# Reading a nanobody interface on a flavodoxin-like fold protein, one mutant at a time

The target is a flavodoxin-like fold domain-containing protein from Bacteroidota, and the binder is a nanobody. Residues are numbered sequentially along each chain shown.

Target sequence: MKTLIVLAHPNYGASVSNKALLEAFKEGEVIVHDLGAAFKDGKFDVAAEQKLLEAHDRVIFQYPTYWFNVPTLLKQYLDEVFAHGWAYGGGGEALKGKEFAVVTTVGQPVTNYCKEILGFTIEEIVLPMKATISYVKGKFIGLVCLGRDKTLQAFIPDELSRAKEAYRRLAL

Starting nanobody, the first template: QVQLQESGGGLVQPGGSLRLSCAASGSVSSINGMGWYRQPPGKQREWVATIYSDGVILYADSVKGRFAISRDNAKNTVYLQMNDLKPEDTAVYYCNAIMSFSESWGQGTQVTVSS

A model of the two together, with the target as the first chain:
């Protein structure tokens, strides 16, 4: 099993939550592909990105939730790399049967993502990613979401350790 | 910080072979992959080959079947065996090291394929 983590954080160095999630892994256990580093001169090297995706059995998108969606960097990655004739359309089936997961962070407790408080769930927020994966005939295998206590700007007790364990199960 | 030292470039006739080496030093345990890029005269730098620490090896279509990338983990050194060299392979070849959140580049080594 070869797992690629596609990390789409526009300012990873300042991210408490996304750094904490990657602490689930020891050096060498996974390949972390930082889209911030791969994005050069306003674009991705589509051929190189497509070959990297083809070479891994499992792809995990890790990103902060921005305005209930993916960051601009991840959206551009999908728009450029999931190309017609490769990922879909024109006989494009390069991602068919490939396993995909989403690992995302939110700036408040995950329990706020319900009808009574925010009016929607984390599952509903990630539906566009699940739809994308389904459309390219990939297999969605799971979702991990890590939140924070908004007032204390700290992790909720045991939630970080459970998220890290869930992440290891998705990746390894 | 990771430092890279390339070697092995030179002048070779078409159909010939060269072996490039790239030795990594410094924080080598943080390396997720190592690879080669090249910059032909008057053109943009282009990807050639990468070897990742999970065992994945990737080649650009233009070199697949002629070039072979390999790694000696004990020496933290990556090699590029270049066979059946063509004039269009003439370029400065750069080694790079890929860490999770950064990359390092060597200074480059010239490969010239000419009769």
């Amino acid at each position: 099993m070869k797992t690629l983590i596609v990390l789409a954080h526009p300012n990873y160095g300042a991210s408490v939550s996304n750094k904490a999630l990657l602490e689930a892994f020891k050096e060498g256990e996974v390949i972390v592909h930082d889209l911030g580093a791969a994005f050069k001169d306003g674009k991705f090297d589509v051929a190189a990105e497509q070959k990297l995706l083809e070479a891994h059995d499992r792809v995990i998108f890790q990103y902060p939730t921005y305005w209930f969606n993916v960051p601009t960097l991840l959206k551009q990655y999908l728009d450029e790399v999931f190309a017609h004739g490769w990922a879909y359309g024109g006989g494009g089936e390069a991602l068919k049967g490939k396993e995909f997961a989403v690992v995302t962070t939110v700036g408040q407790p995950v329990t706020n993502y319900c009808k009574e408080i925010l009016g929607f769930t984390i599952e509903e927020i990630v539906l566009p990613m699940k739809a994308t994966i389904s459309y390219v005939k990939g297999k969605f295998i799971g979702l991990v979401c890590l939140g924070r206590d908004k007032t204390l700007q700290a992790f909720i007790p045991d939630e970080l350790s459970r998220a890290k364990e869930a992440y290891r199960r998705l990746a390894l | 910080q990771v430092q890279l030292q390339e070697s092995g470039g030179g002048l070779v006739q078409p159909g010939g072979s060269l072996r490039l080496s790239c030795a990594a030093s410094g924080s080598v345990s943080s390396i997720n992959g190592m690879g080669w890029y090249r910059q032909p005269p008057g053109k943009q730098r282009e990807w050639v080959a990468t070897i990742y620490s999970d065992g994945v090896i990737l080649y650009a279509d233009s070199v697949k079947g002629r070039f072979a990338i390999s790694r000696d983990n004990a020496k933290n050194t990556v090699y590029l065996q270049m066979n059946d060299l063509k004039p269009e392979d003439t370029a400065v070849y750069y080694c790079n090291a890929i860490m999770s959140f950064s990359e390092s580049w060597g200074q480059g080594t010239q490969v010239t394929v000419s009769s």

Structures and outcomes alike are computed rather than measured, so real binding may turn out differently.

## 1. Aspartate in place of Gly55

Gly55 lies in CDR2 of the binder. What happens when this residue, which has no side chain, becomes a charged one?

Result: The mutant is far inferior by the score, and the template stays as it is. In the template, Gly55 only grazes Lys2 of the target. With aspartate, the model no longer settles on a trustworthy placement of the binder. A negative charge should suit a lysine, so charge does not account for the loss; more likely, the position has little room for a side chain.

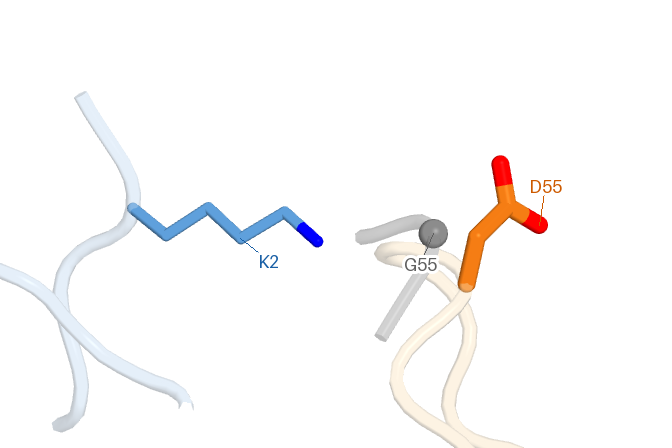
Aspartate in place of Gly55 near the target's Lys2, with the old side chain gray, the new one orange and the target's residues blue. Here and below, any dashes link polar atoms that lie close in one sampled model; the description keeps to bonds found in a majority of the models.

## 2. Phenylalanine in place of Ser100

Ser100 is a small polar residue in CDR3. Does a large aromatic ring serve better there?

Result: It does not: this mutant is far inferior by the score, and the template is unchanged. Ser100 makes only slight contact with the target's Val32 and Asp34, and the phenylalanine mutant has no dependable modelled pose. The ring could suit Val32, but it offers nothing to the charged Asp34, which may be part of the trouble.

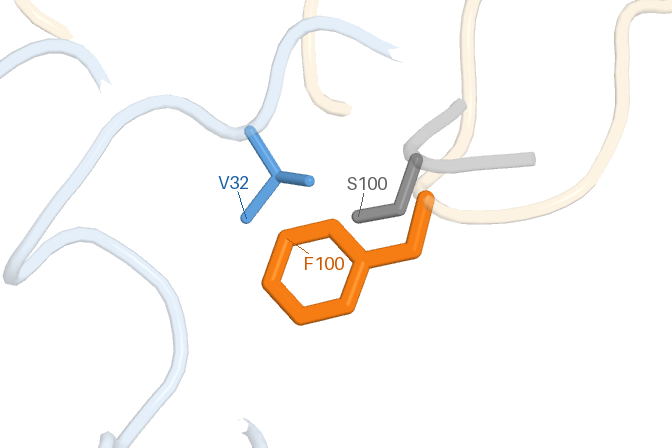
Phenylalanine in place of Ser100, shown with the target's Val32.

## 3. Isoleucine in place of Asn32, aspartate in place of Ser53, leucine in place of Phe101

This mutant carries one substitution in each CDR. How does the set of three fare?

Result: By the score, the triple mutant is far inferior, so none of its substitutions is carried forward. In the template, Asn32 lightly touches the target's Ile31 and Val32, and Ser53 brushes Ile31. Phe101 does much more, packing against Leu7, Tyr12, Leu22, Val32 and Asp34. No reliable pose emerges for the mutant. A charged aspartate facing the greasy Ile31 is a plausible contributor, but the three changes arrive together and the blame cannot be divided.

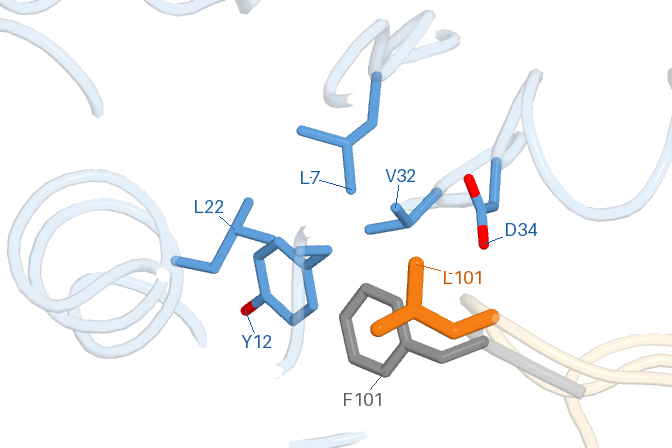
Leucine in place of Phe101, laid onto the earlier design's pose, with the target's Leu7, Tyr12, Leu22, Val32 and Asp34.

## 4. Glutamine in place of Ser100

Position 100 comes up again, this time with a side chain that is longer than serine but still polar and uncharged. Is that a gentler change?

Result: The glutamine mutant is inferior by the score, and the template keeps its serine. The slight contacts of Ser100 with the target's Val32 and Asp34 give way to a placement the model cannot fix with confidence. Glutamine can form hydrogen bonds, as serine can, so polarity alone does not secure this position. The contacts do not show what goes wrong.

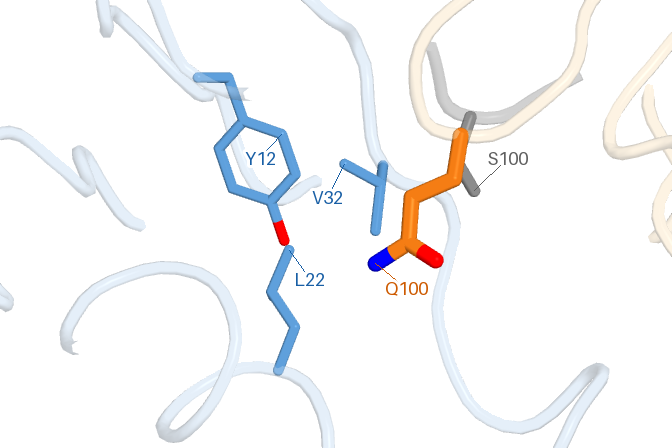
Glutamine in place of Ser100, with the target's Tyr12, Leu22 and Val32.

## 5. Glutamate in place of Leu58, leucine in place of Glu103

Here a greasy residue in CDR2 turns acidic while an acidic one in CDR3 turns greasy. Can the interface absorb both?

Result: This double mutant is far inferior by the score, and the template stands. Leu58 packs against the target's Lys51 and Leu52, while Glu103 forms a salt bridge with the target's Lys40. Neither contact survives in a pose that can be trusted. Leucine has no charge with which to answer Lys40, so losing that salt bridge probably hurts, although the pair does not reveal how much each substitution costs.

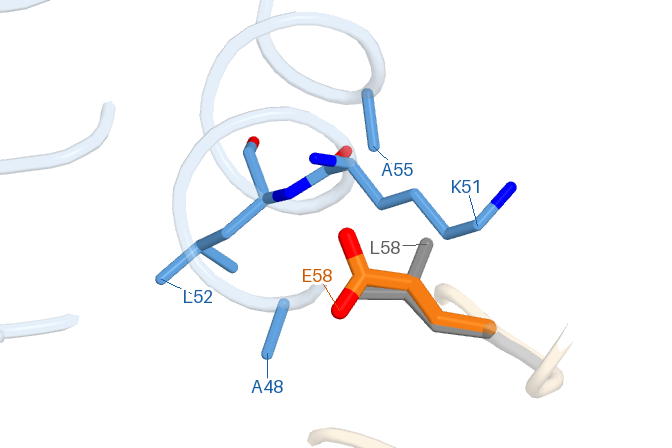
Glutamate in place of Leu58, laid onto the earlier design's pose, with the target's Ala48, Lys51, Leu52 and Ala55.

## 6. Valine in place of Ser53, arginine in place of Ser100, leucine in place of Phe101

Valine enters CDR2, while CDR3 takes on an arginine and exchanges its phenylalanine for leucine. What does the combination do?

Result: The mutant is superior by the score and becomes the new template, so Val53, Arg100 and Leu101 are all carried forward. Val53 still only skims the target, at Gly28 and Ile31. Leu101 gives up most of the packing Phe101 had and keeps Tyr12. The new feature is Arg100: its side chain is modelled forming hydrogen bonds to the backbone of the target's Leu22 and Phe25 while packing on Val32. Those polar contacts may compensate for the lost aromatic packing, but no single substitution can claim the gain.

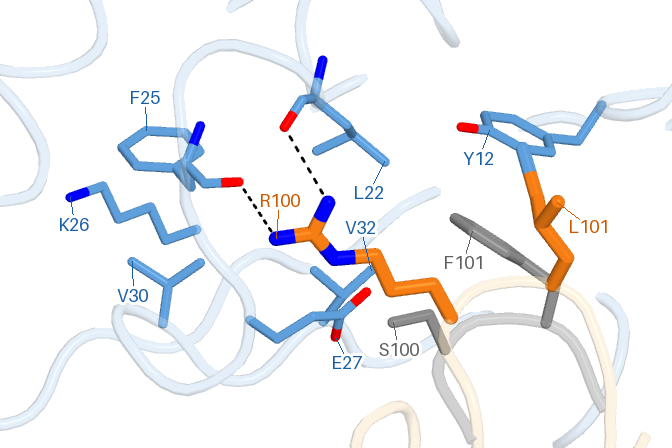
Leucine in place of Phe101 and arginine in place of Ser100, with the target's Tyr12, Leu22, Phe25, Lys26, Glu27, Val30 and Val32.

## 7. Lysine in place of Asn32, phenylalanine in place of Leu58, serine in place of Leu101

Each CDR of the new template changes at one position. Does the binder hold its place?

Result: The mutant is level with the template by the score, so the template is kept, but the modelled binder sits elsewhere on the target. Asn32 had lightly touched Glu27, Ile31 and Val32; Lys32 now packs on Leu172. Leu58 had packed on Lys51 and Leu52; Phe58 now lies against Lys164, Glu165 and Arg168. Leu101 had packed on Tyr12; Ser101 instead forms a hydrogen bond to Glu99. With the whole pose changed, the result says little about what these side chains would do at the original site.

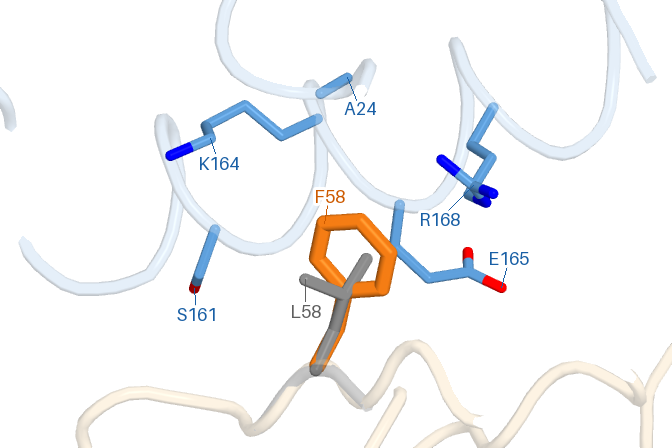
Phenylalanine in place of Leu58 in the new pose, with the old binder laid onto it and the target's Ala24, Ser161, Lys164, Glu165 and Arg168.

## 8. Phenylalanine in place of Leu101

This substitution restores the starting residue at position 101 while Val53 and Arg100 stay. Is the ring welcome in its new company?

Result: The mutant is inferior by the score, and Leu101 remains in the template. Yet the ring touches more of the target: Leu101 packs on Tyr12 alone, whereas Phe101 packs on Leu7, Tyr12 and Leu22. Wider contact is therefore not enough to raise the predicted ranking, and the contact list offers no explanation. As a single change, it does show that leucine is favored over phenylalanine in this template.

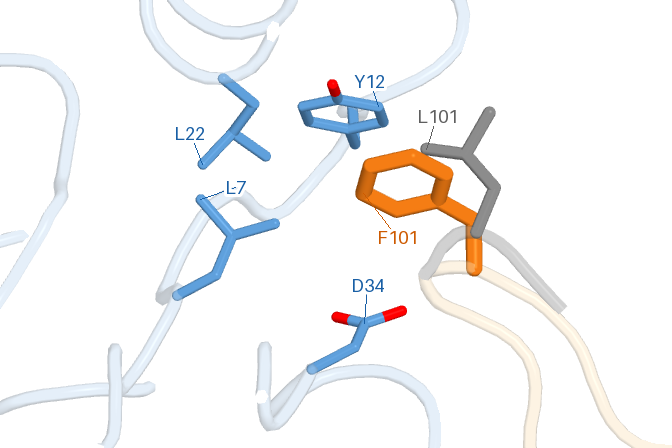
Phenylalanine in place of Leu101, with the target's Leu7, Tyr12, Leu22 and Asp34.

## 9. Isoleucine in place of Asn32

Isoleucine at this CDR1 position has appeared before, but only alongside other changes. What does it do alone?

Result: Alone, it leaves the mutant far inferior by the score, and Asn32 stays. Asn32 makes light contact with the target's Glu27, Ile31 and Val32; with isoleucine, the model finds no convincing pose. Isoleucine should be at ease beside Ile31 and Val32, but unlike asparagine its side chain cannot form hydrogen bonds. The loss suggests that polarity matters here.

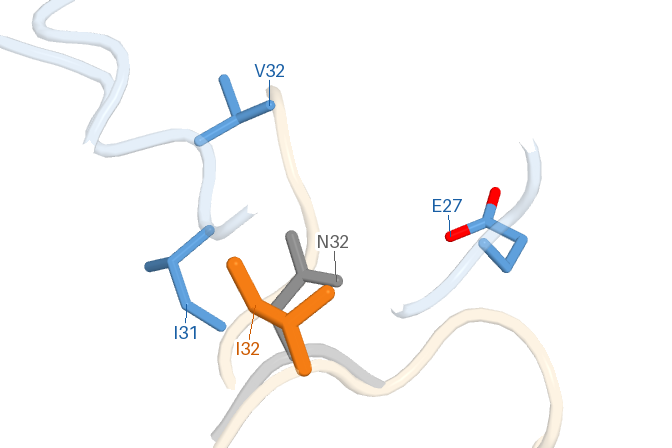
Isoleucine in place of Asn32, laid onto the earlier design's pose, with the target's Glu27, Ile31 and Val32.

## 10. Asparagine in place of Asp54

Asparagine is nearly the same size as aspartate but carries no charge. Does removing the charge from this CDR2 position matter?

Result: This mutant is far superior by the score and becomes the template, with Asn54 carried forward. Remarkably, the listed contacts are the same before and after: both residues pack on the target's Ile31 and form a hydrogen bond to His56. Since shape and contacts are so alike, the likely difference is the charge, which may be a burden beside a greasy isoleucine.

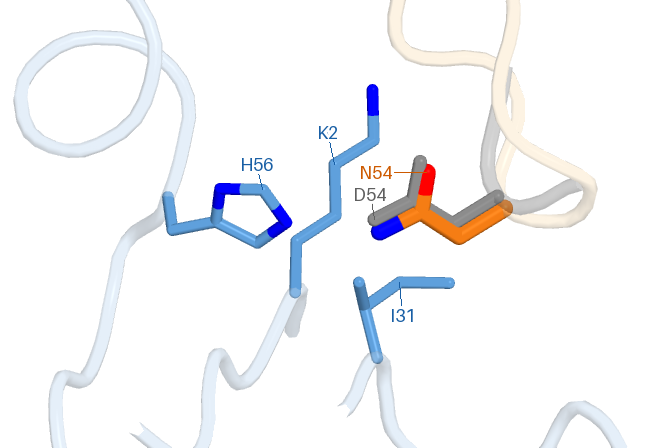
Asparagine in place of Asp54, with the target's Lys2, Ile31 and His56.

## 11. Arginine in place of Asn32, methionine in place of Val56

A long, positively charged side chain enters CDR1, and a longer greasy one enters CDR2. Does the interface accept the extra length?

Result: The double mutant is far inferior by the score, and the template is retained. Asn32 lightly touches the target's Glu27, Gly28, Val30 and Ile31, while Val56 packs on Lys2, Ala55 and His56. Neither set of contacts is recovered in a pose worth relying on. Arginine's charge could in principle suit Glu27, so the longer, floppier methionine may be at fault, but the pair leaves this open.

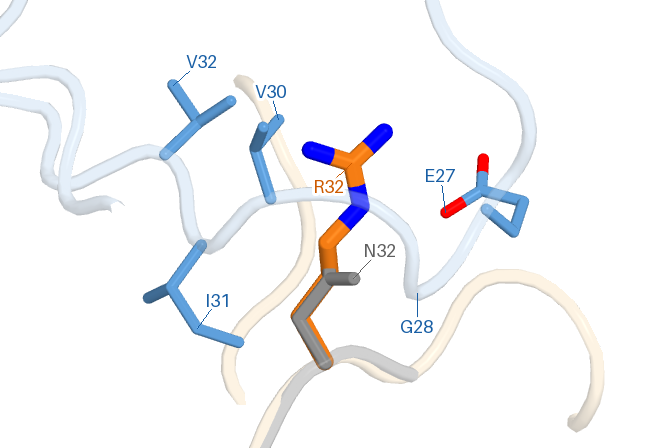
Arginine in place of Asn32, laid onto the earlier design's pose, with the target's Glu27, Gly28, Val30, Ile31 and Val32.

## 12. Arginine in place of Tyr59, glutamate in place of Leu101

Two uncharged residues, one in CDR2 and one in CDR3, become charged. How does the target respond?

Result: Poorly, in the model: the mutant is far inferior by the score, and neither substitution is kept. Tyr59 just reaches the target's Lys51, and Leu101 packs on Tyr12. The altered binder has no well-defined place on the target. An arginine close to Lys51 sets two positive charges against each other, a likely handicap, though the share owed to Glu101 is unknown.

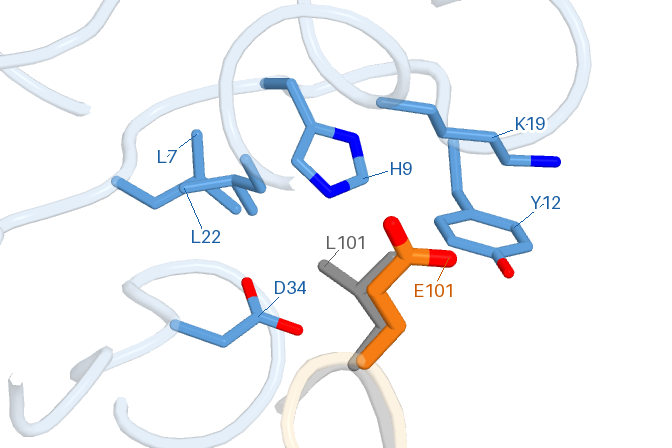
Glutamate in place of Leu101, laid onto the earlier design's pose, with the target's Leu7, His9, Tyr12, Lys19, Leu22 and Asp34.

## 13. Tryptophan in place of Tyr52, aspartate in place of Leu58, isoleucine in place of Leu101

One aromatic residue replaces another, an acid replaces a leucine, and a leucine becomes its branched cousin. Is the mixture tolerated?

Result: The triple mutant ends up far inferior by the score, leaving the template untouched. Tyr52 packs on the target's Ile31 and Leu52, Leu58 on Lys51 and Leu52, and Leu101 on Tyr12. The model cannot place the mutant convincingly. Aspartate is the sharpest change in character, since it swaps a greasy contact with Leu52 for a charge, but the test does not separate it from its companions.

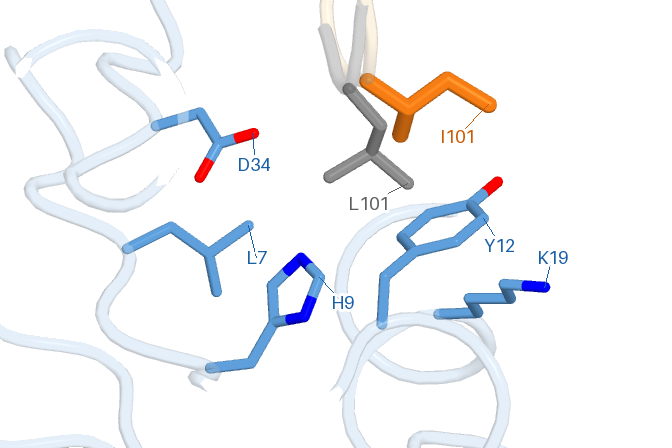
Isoleucine in place of Leu101, laid onto the earlier design's pose, with the target's Leu7, His9, Tyr12, Lys19 and Asp34.

## 14. Tyrosine in place of Leu58

Position 58 now changes by itself, to a residue that is larger and aromatic but uncharged. Can it take over from leucine?

Result: It cannot, according to the model: the mutant is far inferior by the score, and Leu58 stays. The template's leucine packs on the target's Lys51 and Leu52, and no credible pose replaces that arrangement. With no charge introduced, the extra bulk of tyrosine is the likelier problem.

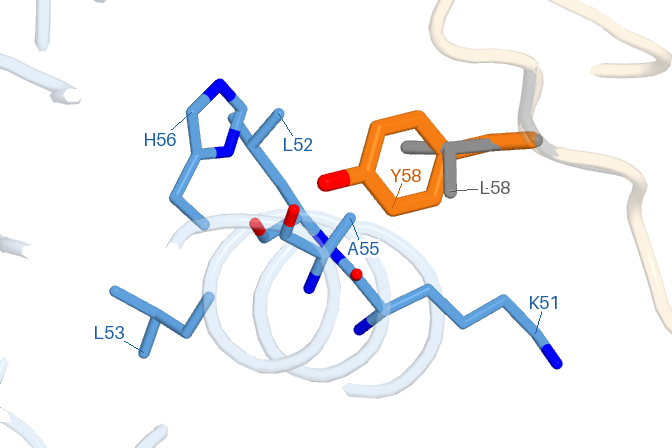
Tyrosine in place of Leu58, laid onto the earlier design's pose, with the target's Lys51, Leu52, Leu53, Ala55 and His56.

## 15. Glutamine in place of Asn32, threonine in place of Leu101

Glutamine keeps asparagine's chemistry on a slightly longer side chain, and threonine is smaller and more polar than leucine. What do they achieve together?

Result: The double mutant is superior by the score and becomes the template, so Gln32 and Thr101 are carried forward. Asn32 had only brushed the target's Glu27, Gly28, Val30 and Ile31. Gln32 packs on Ile31 and Val32, and its side chain forms a hydrogen bond to the backbone of Val32. Leu101 had packed on Tyr12; Thr101 keeps that contact and adds Asp34. Glutamine's extra length probably helps it reach Val32, but the two substitutions share the credit.

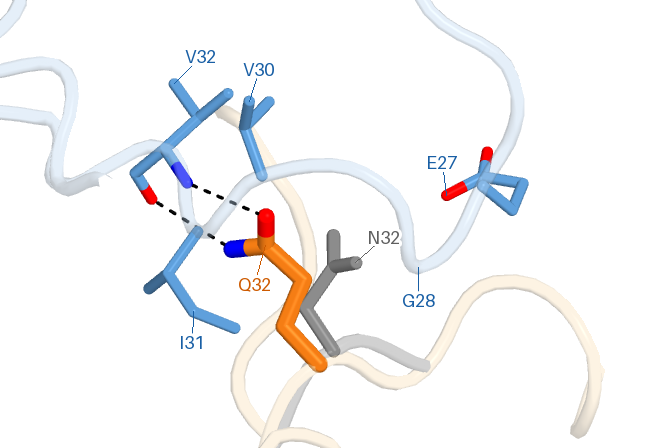
Glutamine in place of Asn32, with the target's Glu27, Gly28, Val30, Ile31 and Val32.

## 16. Arginine in place of Ser29, lysine in place of Val56, tyrosine in place of Met99

These substitutions fall in CDR1, CDR2 and CDR3, and two of them add positive charge. Does the target have a use for it?

Result: The mutant is far inferior by the score, and the template does not change. Ser29 merely grazes the target's Glu27, Val56 packs on Lys2, Ala55 and His56, and Met99 has no steady contact with the target. The mutant's position is left unresolved. Lysine at 56 would bring a positive charge up to the target's own Lys2, a plausible source of repulsion, but the other two changes cannot be cleared.

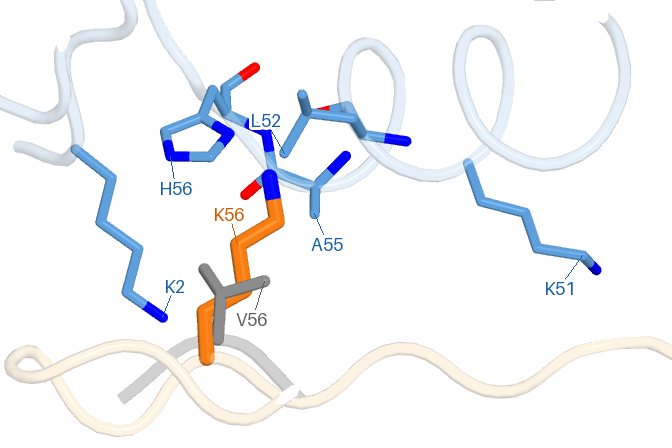
Lysine in place of Val56, laid onto the earlier design's pose, with the target's Lys2, Lys51, Leu52, Ala55 and His56.

## 17. Tyrosine in place of Ser30

Ser30 is a small CDR1 residue at the margin of the contact area. Does a larger side chain add anything?

Result: The mutant is on a par with the template by the score, and Ser30 is retained. Serine lightly touches the target's Glu27, whereas tyrosine packs against it. This added contact brings no predicted benefit, perhaps because a charged glutamate gains little from an aromatic neighbor.

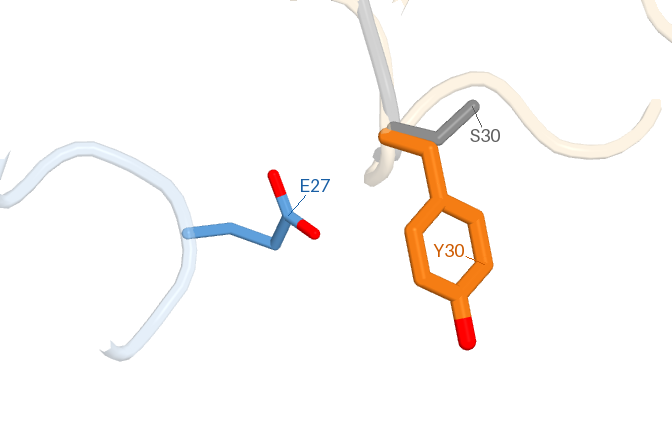
Tyrosine in place of Ser30, with the target's Glu27.

## 18. Tryptophan in place of Ser30

Tryptophan is larger still. Does it change the picture at position 30?

Result: The score puts this mutant about even with the template, which again keeps its serine. Like tyrosine, tryptophan turns a light touch on the target's Glu27 into packing, with no predicted gain. Extra aromatic surface appears to count for little at this spot.

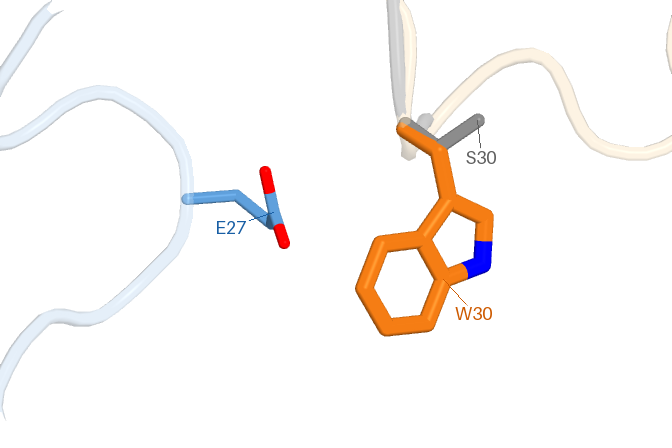
Tryptophan in place of Ser30, with the target's Glu27.

## The best design

The overall best is the mutant from problem 15. It differs from the starting nanobody by glutamine in place of Asn32, valine in place of Ser53, asparagine in place of Asp54, arginine in place of Ser100 and threonine in place of Phe101. It is far superior to the start by the score, and its modelled interface is confident.

Final nanobody: QVQLQESGGGLVQPGGSLRLSCAASGSVSSIQGMGWYRQPPGKQREWVATIYVNGVILYADSVKGRFAISRDNAKNTVYLQMNDLKPEDTAVYYCNAIMRTSESWGQGTQVTVSS

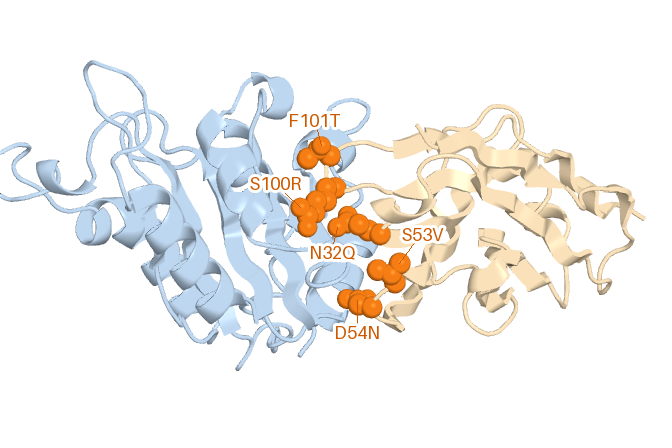
The whole final complex, with the target pale blue, the binder pale orange and the side chains that differ from the start as orange spheres.

## What this target wants from a binder

The predictions favor a CDR2 that lies snugly on the target's Ile31, Leu52 and Ala55. Tyr52, Val56 and Leu58 supply that packing. Leucine at 58 is the best supported: tyrosine alone is far inferior, and acidic residues fail there in combinations. At 56, methionine and lysine also fail, though only in company. Position 54 favors neutral asparagine over aspartate, the clearest single gain, and Gly55 is best left without a side chain.

At position 32, the predictions favor an uncharged polar side chain, with glutamine in the best design; isoleucine alone is far inferior. At position 100, arginine appears in the best design, with modelled hydrogen bonds to the backbone of the target's Leu22, Phe25 and Lys26 and a salt bridge with Glu27. Phenylalanine and glutamine each fare worse than serine there in the starting design. Since Gln32 and Arg100 both arrived with other changes, their individual worth remains uncertain. Position 101 does not reward sheer size: leucine outranks phenylalanine in a direct comparison, and threonine sits in the best design.

Charge is favored where it meets its opposite: Asp61 with the target's Lys51, and Glu103 with Lys40. The predictions advise against placing positive charge near Lys2 or Lys51, or acids against the greasy patch, though the evidence comes mostly from combined changes. Nor do they favor adding contact for its own sake, as the large aromatic residues at positions 30 and 101 show.